# Designing a minibinder against a Bradyrhizobium COMM domain-containing protein

The target is a COMM domain-containing protein from an unclassified Bradyrhizobium; the sequence used may represent just one domain.

Target sequence: MASTIQTFLGELPDSLLPRIRTGFDALSKLSAPDRSAVVAKFLDSFQRTGDLDRDWLDSTVSISRIEASAILAALSVSVGVLSQTEGTPEDFVQAARGKLFDDSAIRAAQEAASIIASERPRISDTIERRTLSAQTLPALESFDVSVDFRFGFDKNNEIKSGVPVALVHVDTDARAELFLQMSRSDVEMLVEKLNTVLKQMDAAVKAFAKTDVFK

The site is largely helical, with adjoining loops and strands, and mixes nonpolar and charged side chains. The binder has 66 residues in three helices.

Starting binder: MSEIERDEYRVRRIIRRIRAAKARGDPDDEDLLEDLFFALLHFFLFYGRRMEPELYQDVIDTFALF

A model of the two together, with the target as the first chain:
Amino acid sequence: MASTIQTFLGELPDSLLPRIRTGFDALSKLSAPDRSAVVAKFLDSFQRTGDLDRDWLDSTVSISRIEASAILAALSVSVGVLSQTEGTPEDFVQAARGKLFDDSAIRAAQEAASIIASERPRISDTIERRTLSAQTLPALESFDVSVDFRFGFDKNNEIKSGVPVALVHVDTDARAELFLQMSRSDVEMLVEKLNTVLKQMDAAVKAFAKTDVFK
Amino acid sequence: MSEIERDEYRVRRIIRRIRAAKARGDPDDEDLLEDLFFALLHFFLFYGRRMEPELYQDVIDTFALF
Repeated sequence: MASTIQTFLGELPDSLLPRIRTGFDALSKLSAPDRSAVVAKFLDSFQRTGDLDRDWLDSTVSISRIEASAILAALSVSVGVLSQTEGTPEDFVQAARGKLFDDSAIRAAQEAASIIASERPRISDTIERRTLSAQTLPALESFDVSVDFRFGFDKNNEIKSGVPVALVHVDTDARAELFLQMSRSDVEMLVEKLNTVLKQMDAAVKAFAKTDVFK
Repeated sequence: MSEIERDEYRVRRIIRRIRAAKARGDPDDEDLLEDLFFALLHFFLFYGRRMEPELYQDVIDTFALF
């Protein structure tokens, strides 16, 4: 038996509820154009990553970091419900009222859910791509960098020379970690190669947009 | 590794970083706590309550440190 929206919402851990409620409250305080823009930016970020990217909102609106995080939580629950059930935006609002928001946020919740529901094919495509990519190689989770400076000293214990070194810790979504150091020239080479990769990714996306190869 | 196992490992990794920072006496890292929050939310949205019970309890215990 497929879960109802109320069953789905009833399974949410209580520890998640306060931030979700704050998110819907924050959405309710935005103007209608700002709300639509915020939902669109969320969906663009979700489409790009297939994940809940905390840096989803750049500096486009007067939304604090705390509010942006809460809005992310609210929109994420809305996507989860609308992608995992057959419910309408109206069904979502009816079931979520009281639990995820009070009456002051009903209109904002309805508008956000309507936009999300209108993008169901895009959301489904994103989820499928995430599932496909997870079947190949470990994905990057974190890339932590710091600068260390190493000194050589002369016979008088005065600094004779110094060399900057980047210390790198790479972590993945699987049991693969990397600790390494990079010289300045290593860093310069990596930046150049990554810029090239970005251009290649852009070119590939453009090429696929011109053809309907996967019809 | 299965998709659910990858997402459980992601949660475990964040917990390890939070607890290591706490053990070192570092200031509370709100970014790591936020990472844990969204890792849990993600897991719930895609898998429901299928998280290993010991891991879920570890998440709750970790939030309780703050």

None of these binders has been made or tested, and all structures and binding effects are predictions. Each mutant is built from and compared with the reference, the best design so far.

## 1. D35E+F44Y

Our model estimates that D35E+F44Y boosts binding over the starting design. In binder helix 2, Y44 retains the phenylalanine's packing against target E11, L12 and P13, and adds packing and a backbone hydrogen bond with target F8. Binder E35 only grazes target R54, where D35 makes a salt bridge. The new hydroxyl may explain the gain, but neither mutation is tested alone. This mutant becomes the reference.

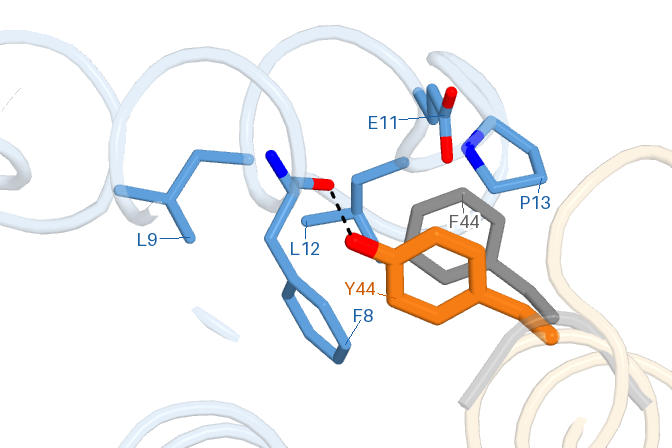
F44Y, with the old side chain gray and the new one orange, beside target F8, E11, L12 and P13 in blue. Here and below, any dashes link polar atoms that lie close in one sampled model; the discussion ignores those that don't recur across predictions.

## 2. E3F+I15V+E35D

Computed against the reference, E3F+I15V+E35D is flat for binding. In binder helix 1, F3 lies against target R130, T131 and A134, a surface the glutamate hardly reaches. Binder D35 restores the salt bridge to target R54, while position 15 has no lasting contact either way. The added contacts bring no net benefit, and the reference stands.

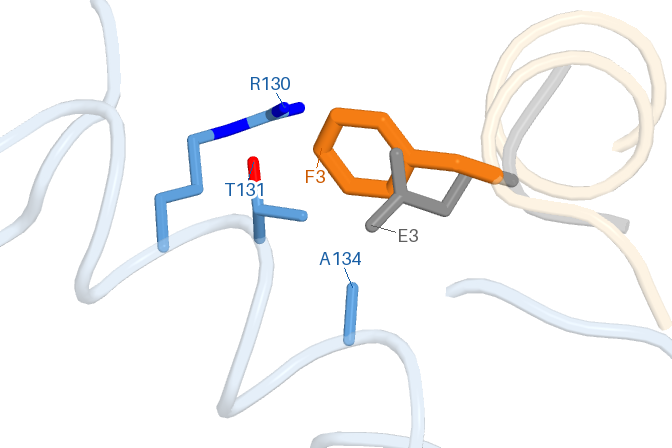
E3F beside target R130, T131 and A134.

## 3. R6A+F38Y+F63L

With R6A+F38Y+F63L, the complex is predicted to form less readily. Shortening binder R6 removes its salt bridge to target D173 and hydrogen bonds to the backbone of target T136 and L137, a plausible source of the loss. Binder Y38 keeps its packing and adds hydrogen bonding to target S69, but binder E34 loses its salt bridge to target R54. In helix 3, F63L removes a faint contact with target S15. The mutant is dropped.

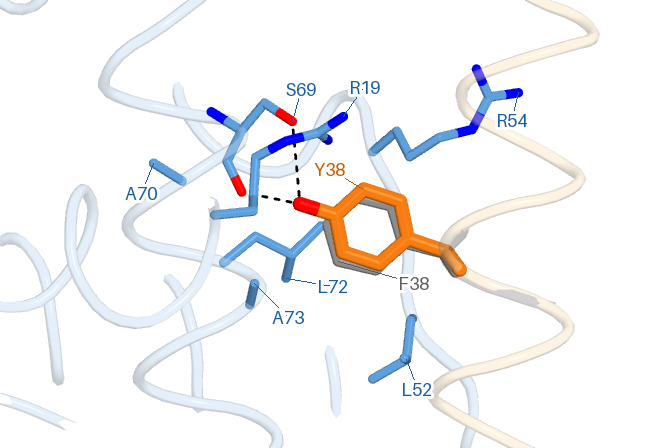
F38Y among target L52, R54, S69, L72 and A73.

## 4. E34W+F38Y+L45N

Carrying E34W+F38Y+L45N, the binder is expected to interact far more weakly than the reference does. In the reference, binder E34 pairs with target R19 and R54, F38 sits against target L52, R54, L72 and A73, and L45 meets target S76. The mutant cannot be placed reliably, so its contacts are unknown. Removing the acid and making a packed leucine polar could both be costly. Nothing is carried forward.

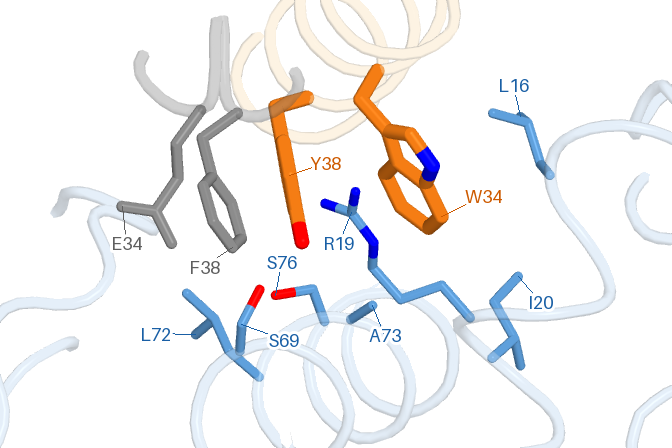
E34W+F38Y with target L16, R19, S69, L72 and A73.

## 5. E34A+F38Y+L41R

Our model estimates that E34A+F38Y+L41R sharply diminishes binding. The acid at binder position 34 is again removed, and L41, which rests against target L16, L52 and A73, becomes charged. Arginine probably suits that nonpolar patch poorly, but the modelled arrangement is too uncertain to describe new contacts, and no single mutation can be blamed. The reference stays.

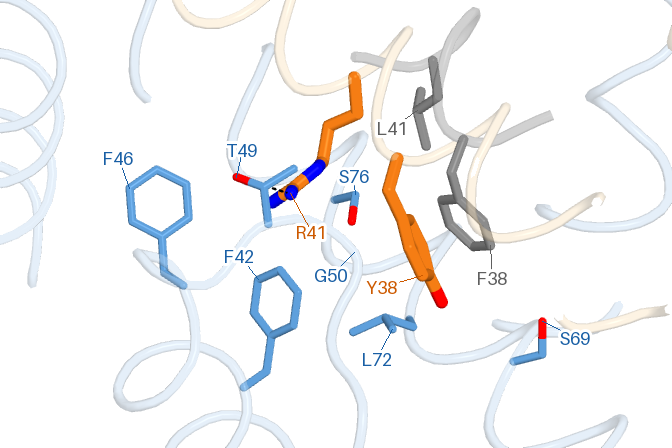
F38Y+L41R with target F42, F46, S69, L72 and S76.

## 6. E3F+D7V+D26N

Computed against the reference, E3F+D7V+D26N is strongly positive for binding. Binder F3 turns a glancing contact with target T131 and A134 into packing. V7 loses the aspartate's slight contact with target R130, and binder loop position 26 has no stable contact before or after. Elsewhere, binder R10 gains packing with target D173 and L45 with target V77, although salt bridges to target D51 and R54 disappear.

E3F also appears in mutant 2 without a net gain, so it cannot take sole credit. Removing acidic side chains may help, but the contacts do not explain the size of the effect. This mutant becomes the reference.

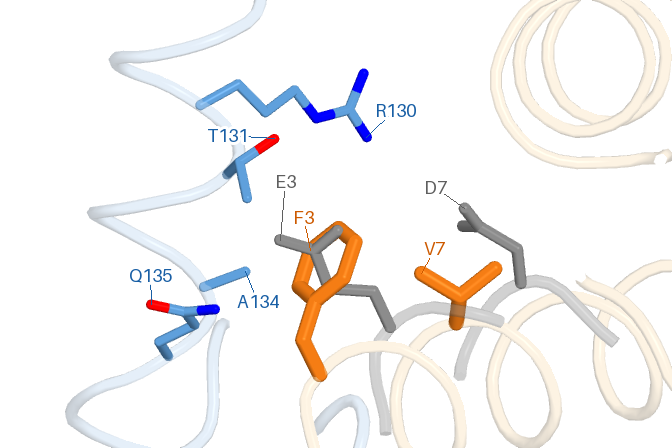
E3F+D7V beside target R130, T131, A134 and Q135.

## 7. F37E+F38W+H42Q

With F37E+F38W+H42Q, the modelled complex forms less readily. Binder E37 stays against target L16 and R19 and adds a salt bridge to the latter. W38 leaves target S69 and A73 for L52, D53 and R54, while Q42 trades the histidine's contacts with target L52 and R130 for a hydrogen bond to target D51. The binder shifts, suggesting that the altered helix 2 fits less well despite its new polar contacts. The mutant is set aside.

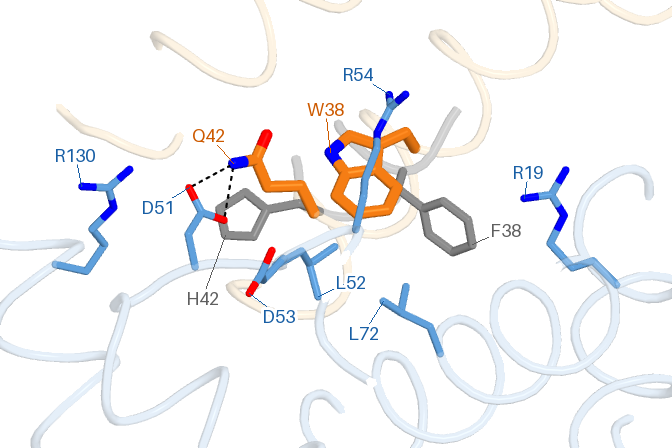
F38W+H42Q among target D51, L52, D53, R54, L72 and R130.

## 8. F46S+F66D

Carrying F46S+F66D, the binder has a far weaker predicted interaction than the reference. Binder F46, in helix 2, nestles against target F46, G80 and I127, whereas serine holds none of these contacts. The binder's terminal F66 only brushes target R19, and D66 loses even that. The binder also shifts on the target. Lost nonpolar packing at position 46 is the likelier cause, and neither mutation is kept.

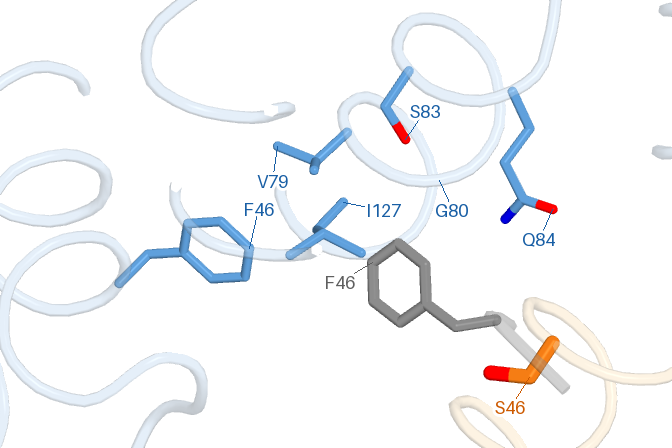
F46S facing target F46, V79, G80 and I127.

## 9. F46Q+R49I

Our model estimates that F46Q+R49I greatly diminishes binding. Although longer than serine, binder Q46 also fails to engage the patch around target I127. Binder I49 still touches target E11 but cannot make the arginine's salt bridge. Both losses may contribute, and the reference is unchanged.

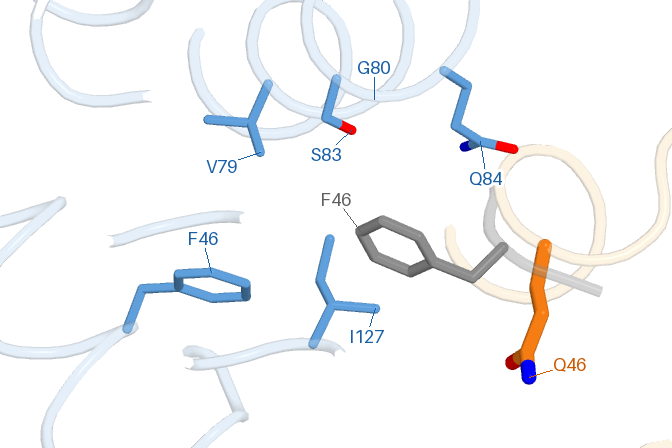
F46Q facing target F46, V79, G80 and I127.

## 10. E30S+F38W

Computed against the reference, E30S+F38W is strongly negative for binding. Binder position 30 has no persistent contact in either form. W38 keeps the packing against target S69, L72 and A73 and also reaches target R54. However, binder D31 loses its salt bridge to target R65, and binder E34 its hydrogen bond to target S69. The bulkier ring may unsettle these neighbours. The mutant is dropped.

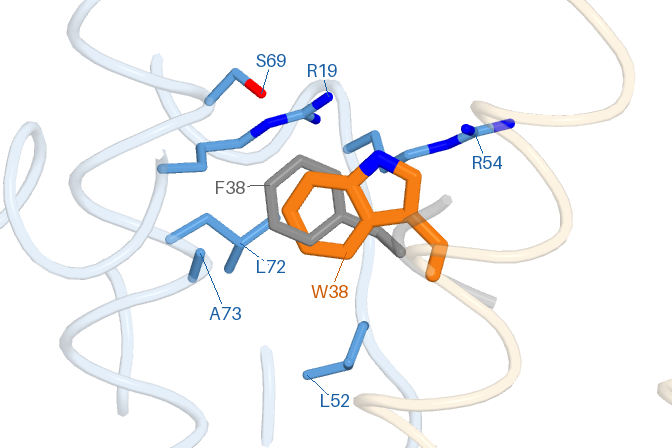
F38W among target R54, S69, L72 and A73.

## 11. Y9F+Y47F

With Y9F+Y47F, the complex is predicted to form much less readily. Each mutation removes only a hydroxyl. In binder helix 1, F9 still lies along target D173, A174 and R175 but loses the hydrogen bond to the A174 backbone. In helix 2, F47 loses marginal contacts with target I127 and T131, and binder H42 disengages from target R130. The Y9 hydrogen bond probably matters, though it is not tested separately. Both tyrosines stay.

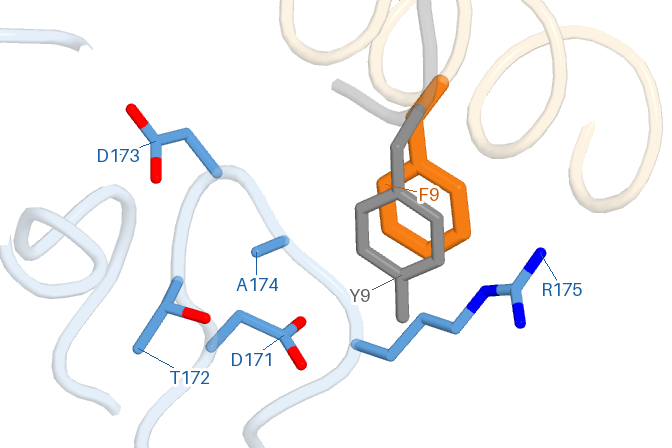
Y9F alongside target D173, A174 and R175.

## 12. F38H+Y44F

Carrying F38H+Y44F, the binder roughly matches the reference in predicted binding. Binder H38 preserves packing against target S69, L72 and A73 and adds a hydrogen bond to S69. F44 still meets target P13 but loses the hydrogen bond to the target E11 backbone. The hydroxyl introduced in mutant 1 thus seems dispensable here, unless H38 compensates. The reference is retained.

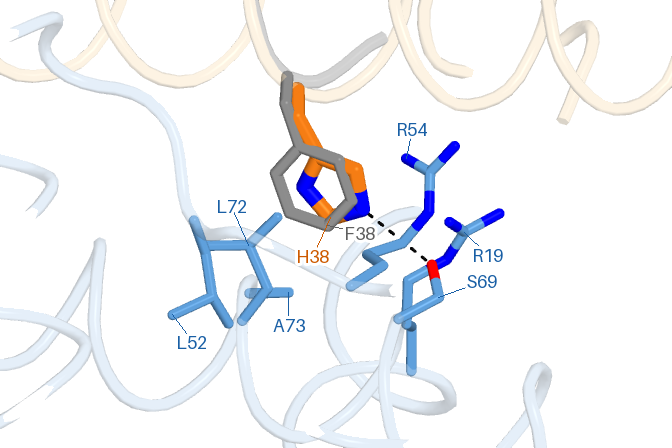
F38H among target L52, R54, S69, L72 and A73.

## 13. E30W+F46K+F66M

Our model estimates that E30W+F46K+F66M diminishes binding. Binder K46 keeps contact with target F46, loses target G80 and I127, and brings a positive charge close to target R130. W30 gains packing against target R65, while M66 has no stable partner. Lysine's hydrocarbon stem may partly replace the ring, which would fit a milder loss than in mutants 8 and 9, although the accompanying mutations differ. Nothing is kept.

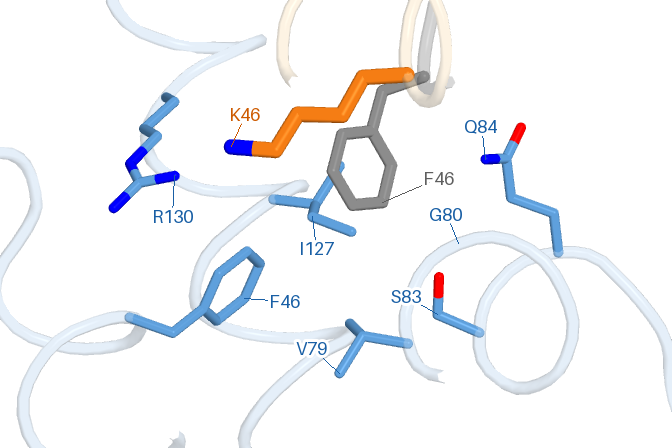
F46K near target F46, G80, I127 and R130.

## 14. R13K+F38H

Computed against the reference, R13K+F38H leaves binding about level. In binder helix 1, K13 keeps the salt bridge to target D171 and gains another to target E141, but gives up packing with D171 and a hydrogen bond to target S142. Binder H38 behaves as in mutant 12. Positive charge may be the main requirement at position 13. The reference stands.

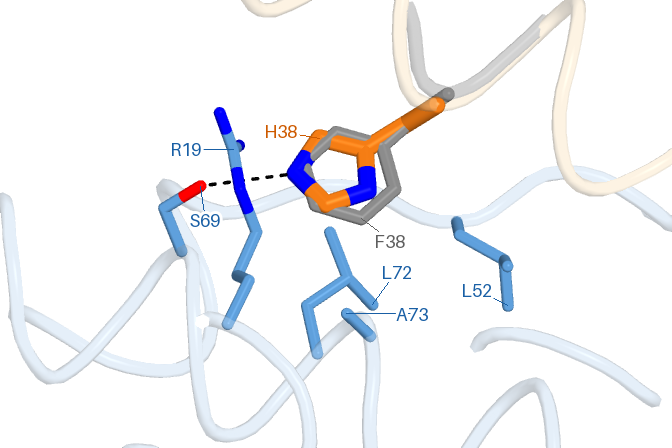
F38H with target R19, L52, S69, L72 and A73.

## 15. L32E+F38H

With L32E+F38H, the complex is expected to form about as readily as with the reference. Binder position 32, in helix 2, does not consistently touch the target as leucine or glutamate. H38 again keeps the ring's packing and hydrogen-bonds to target S69, supporting the view that histidine is an even exchange for phenylalanine. Neither mutation is adopted.

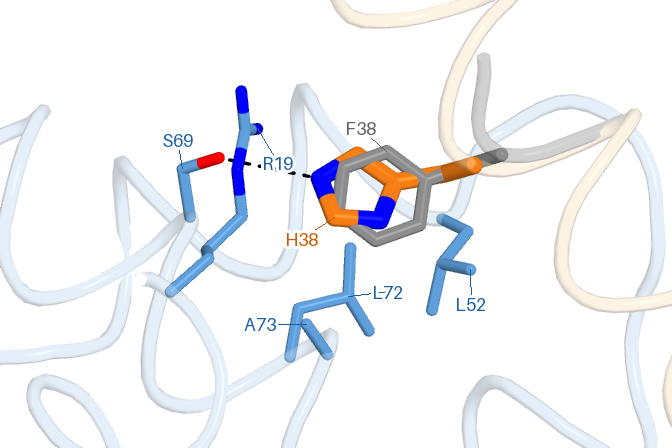
F38H beside target S69, L72 and A73.

## 16. L45I+R49E+F63T

Carrying L45I+R49E+F63T, the binder forms a far weaker modelled interaction than the reference. Binder I45 retains packing with target F8, S76 and V77, but its backbone no longer hydrogen-bonds to target Q84. Reversing the charge at binder position 49 removes the salt bridge to target E11, and T63 loses the phenylalanine's contact with target L16. These losses may add up. The mutant is dropped.

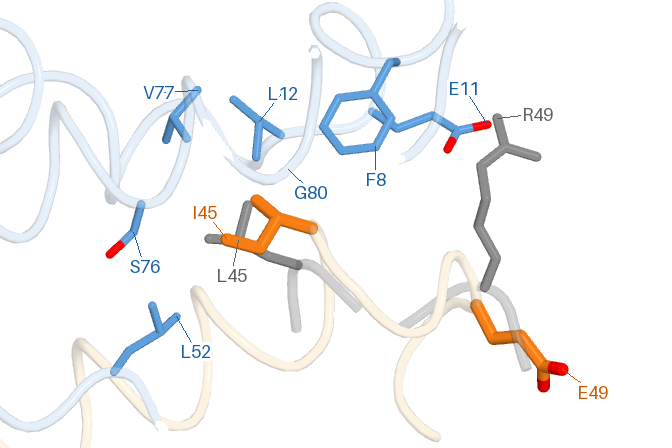
L45I+R49E with target F8, E11, S76 and V77.

## The final design and what the target wants

The best design is mutant 6, which carries E3F+D7V+D26N+D35E+F44Y relative to the start and is predicted to bind far better.

Final binder: MSFIERVEYRVRRIIRRIRAAKARGNPDDEDLLEELFFALLHFYLFYGRRMEPELYQDVIDTFALF

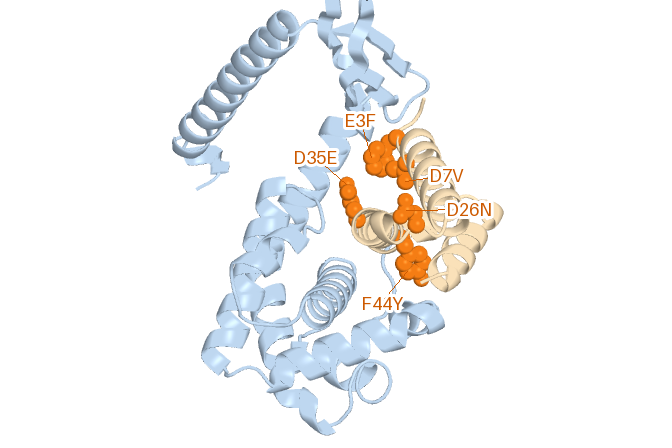
The final complex, with the target pale blue, the binder pale orange and side chains that differ from the start as orange spheres.

Along binder helix 2, the predictions favor a largely nonpolar face: F37 against target L16 and R19, L45 against target F8, S76 and V77, and F46 against target F46, G80 and I127. Binder position 38 appears to need a compact ring, either phenylalanine or histidine. Around these, binder D31, E34 and R49 pair with target R65, R19 and E11 respectively, and binder H42 hydrogen-bonds to target R130.

Along binder helix 1, the predictions favor positive charges and hydrogen-bond donors: R6 for target D173, R10 for target E141, arginine or lysine at position 13 for target D171, and Y9 for the target A174 backbone. Uncharged binder F3, V7 and N26 are favored as a set.

The predictions argue against polar or charged replacements at binder positions 41, 45 and 46, tyrosine or tryptophan at 38, loss of the charges at 6, 34 and 49, and removal of the Y9 and Y47 hydroxyls together. Every mutant combines several mutations, so these preferences remain inferences, best supported at the repeatedly varied positions 38 and 46.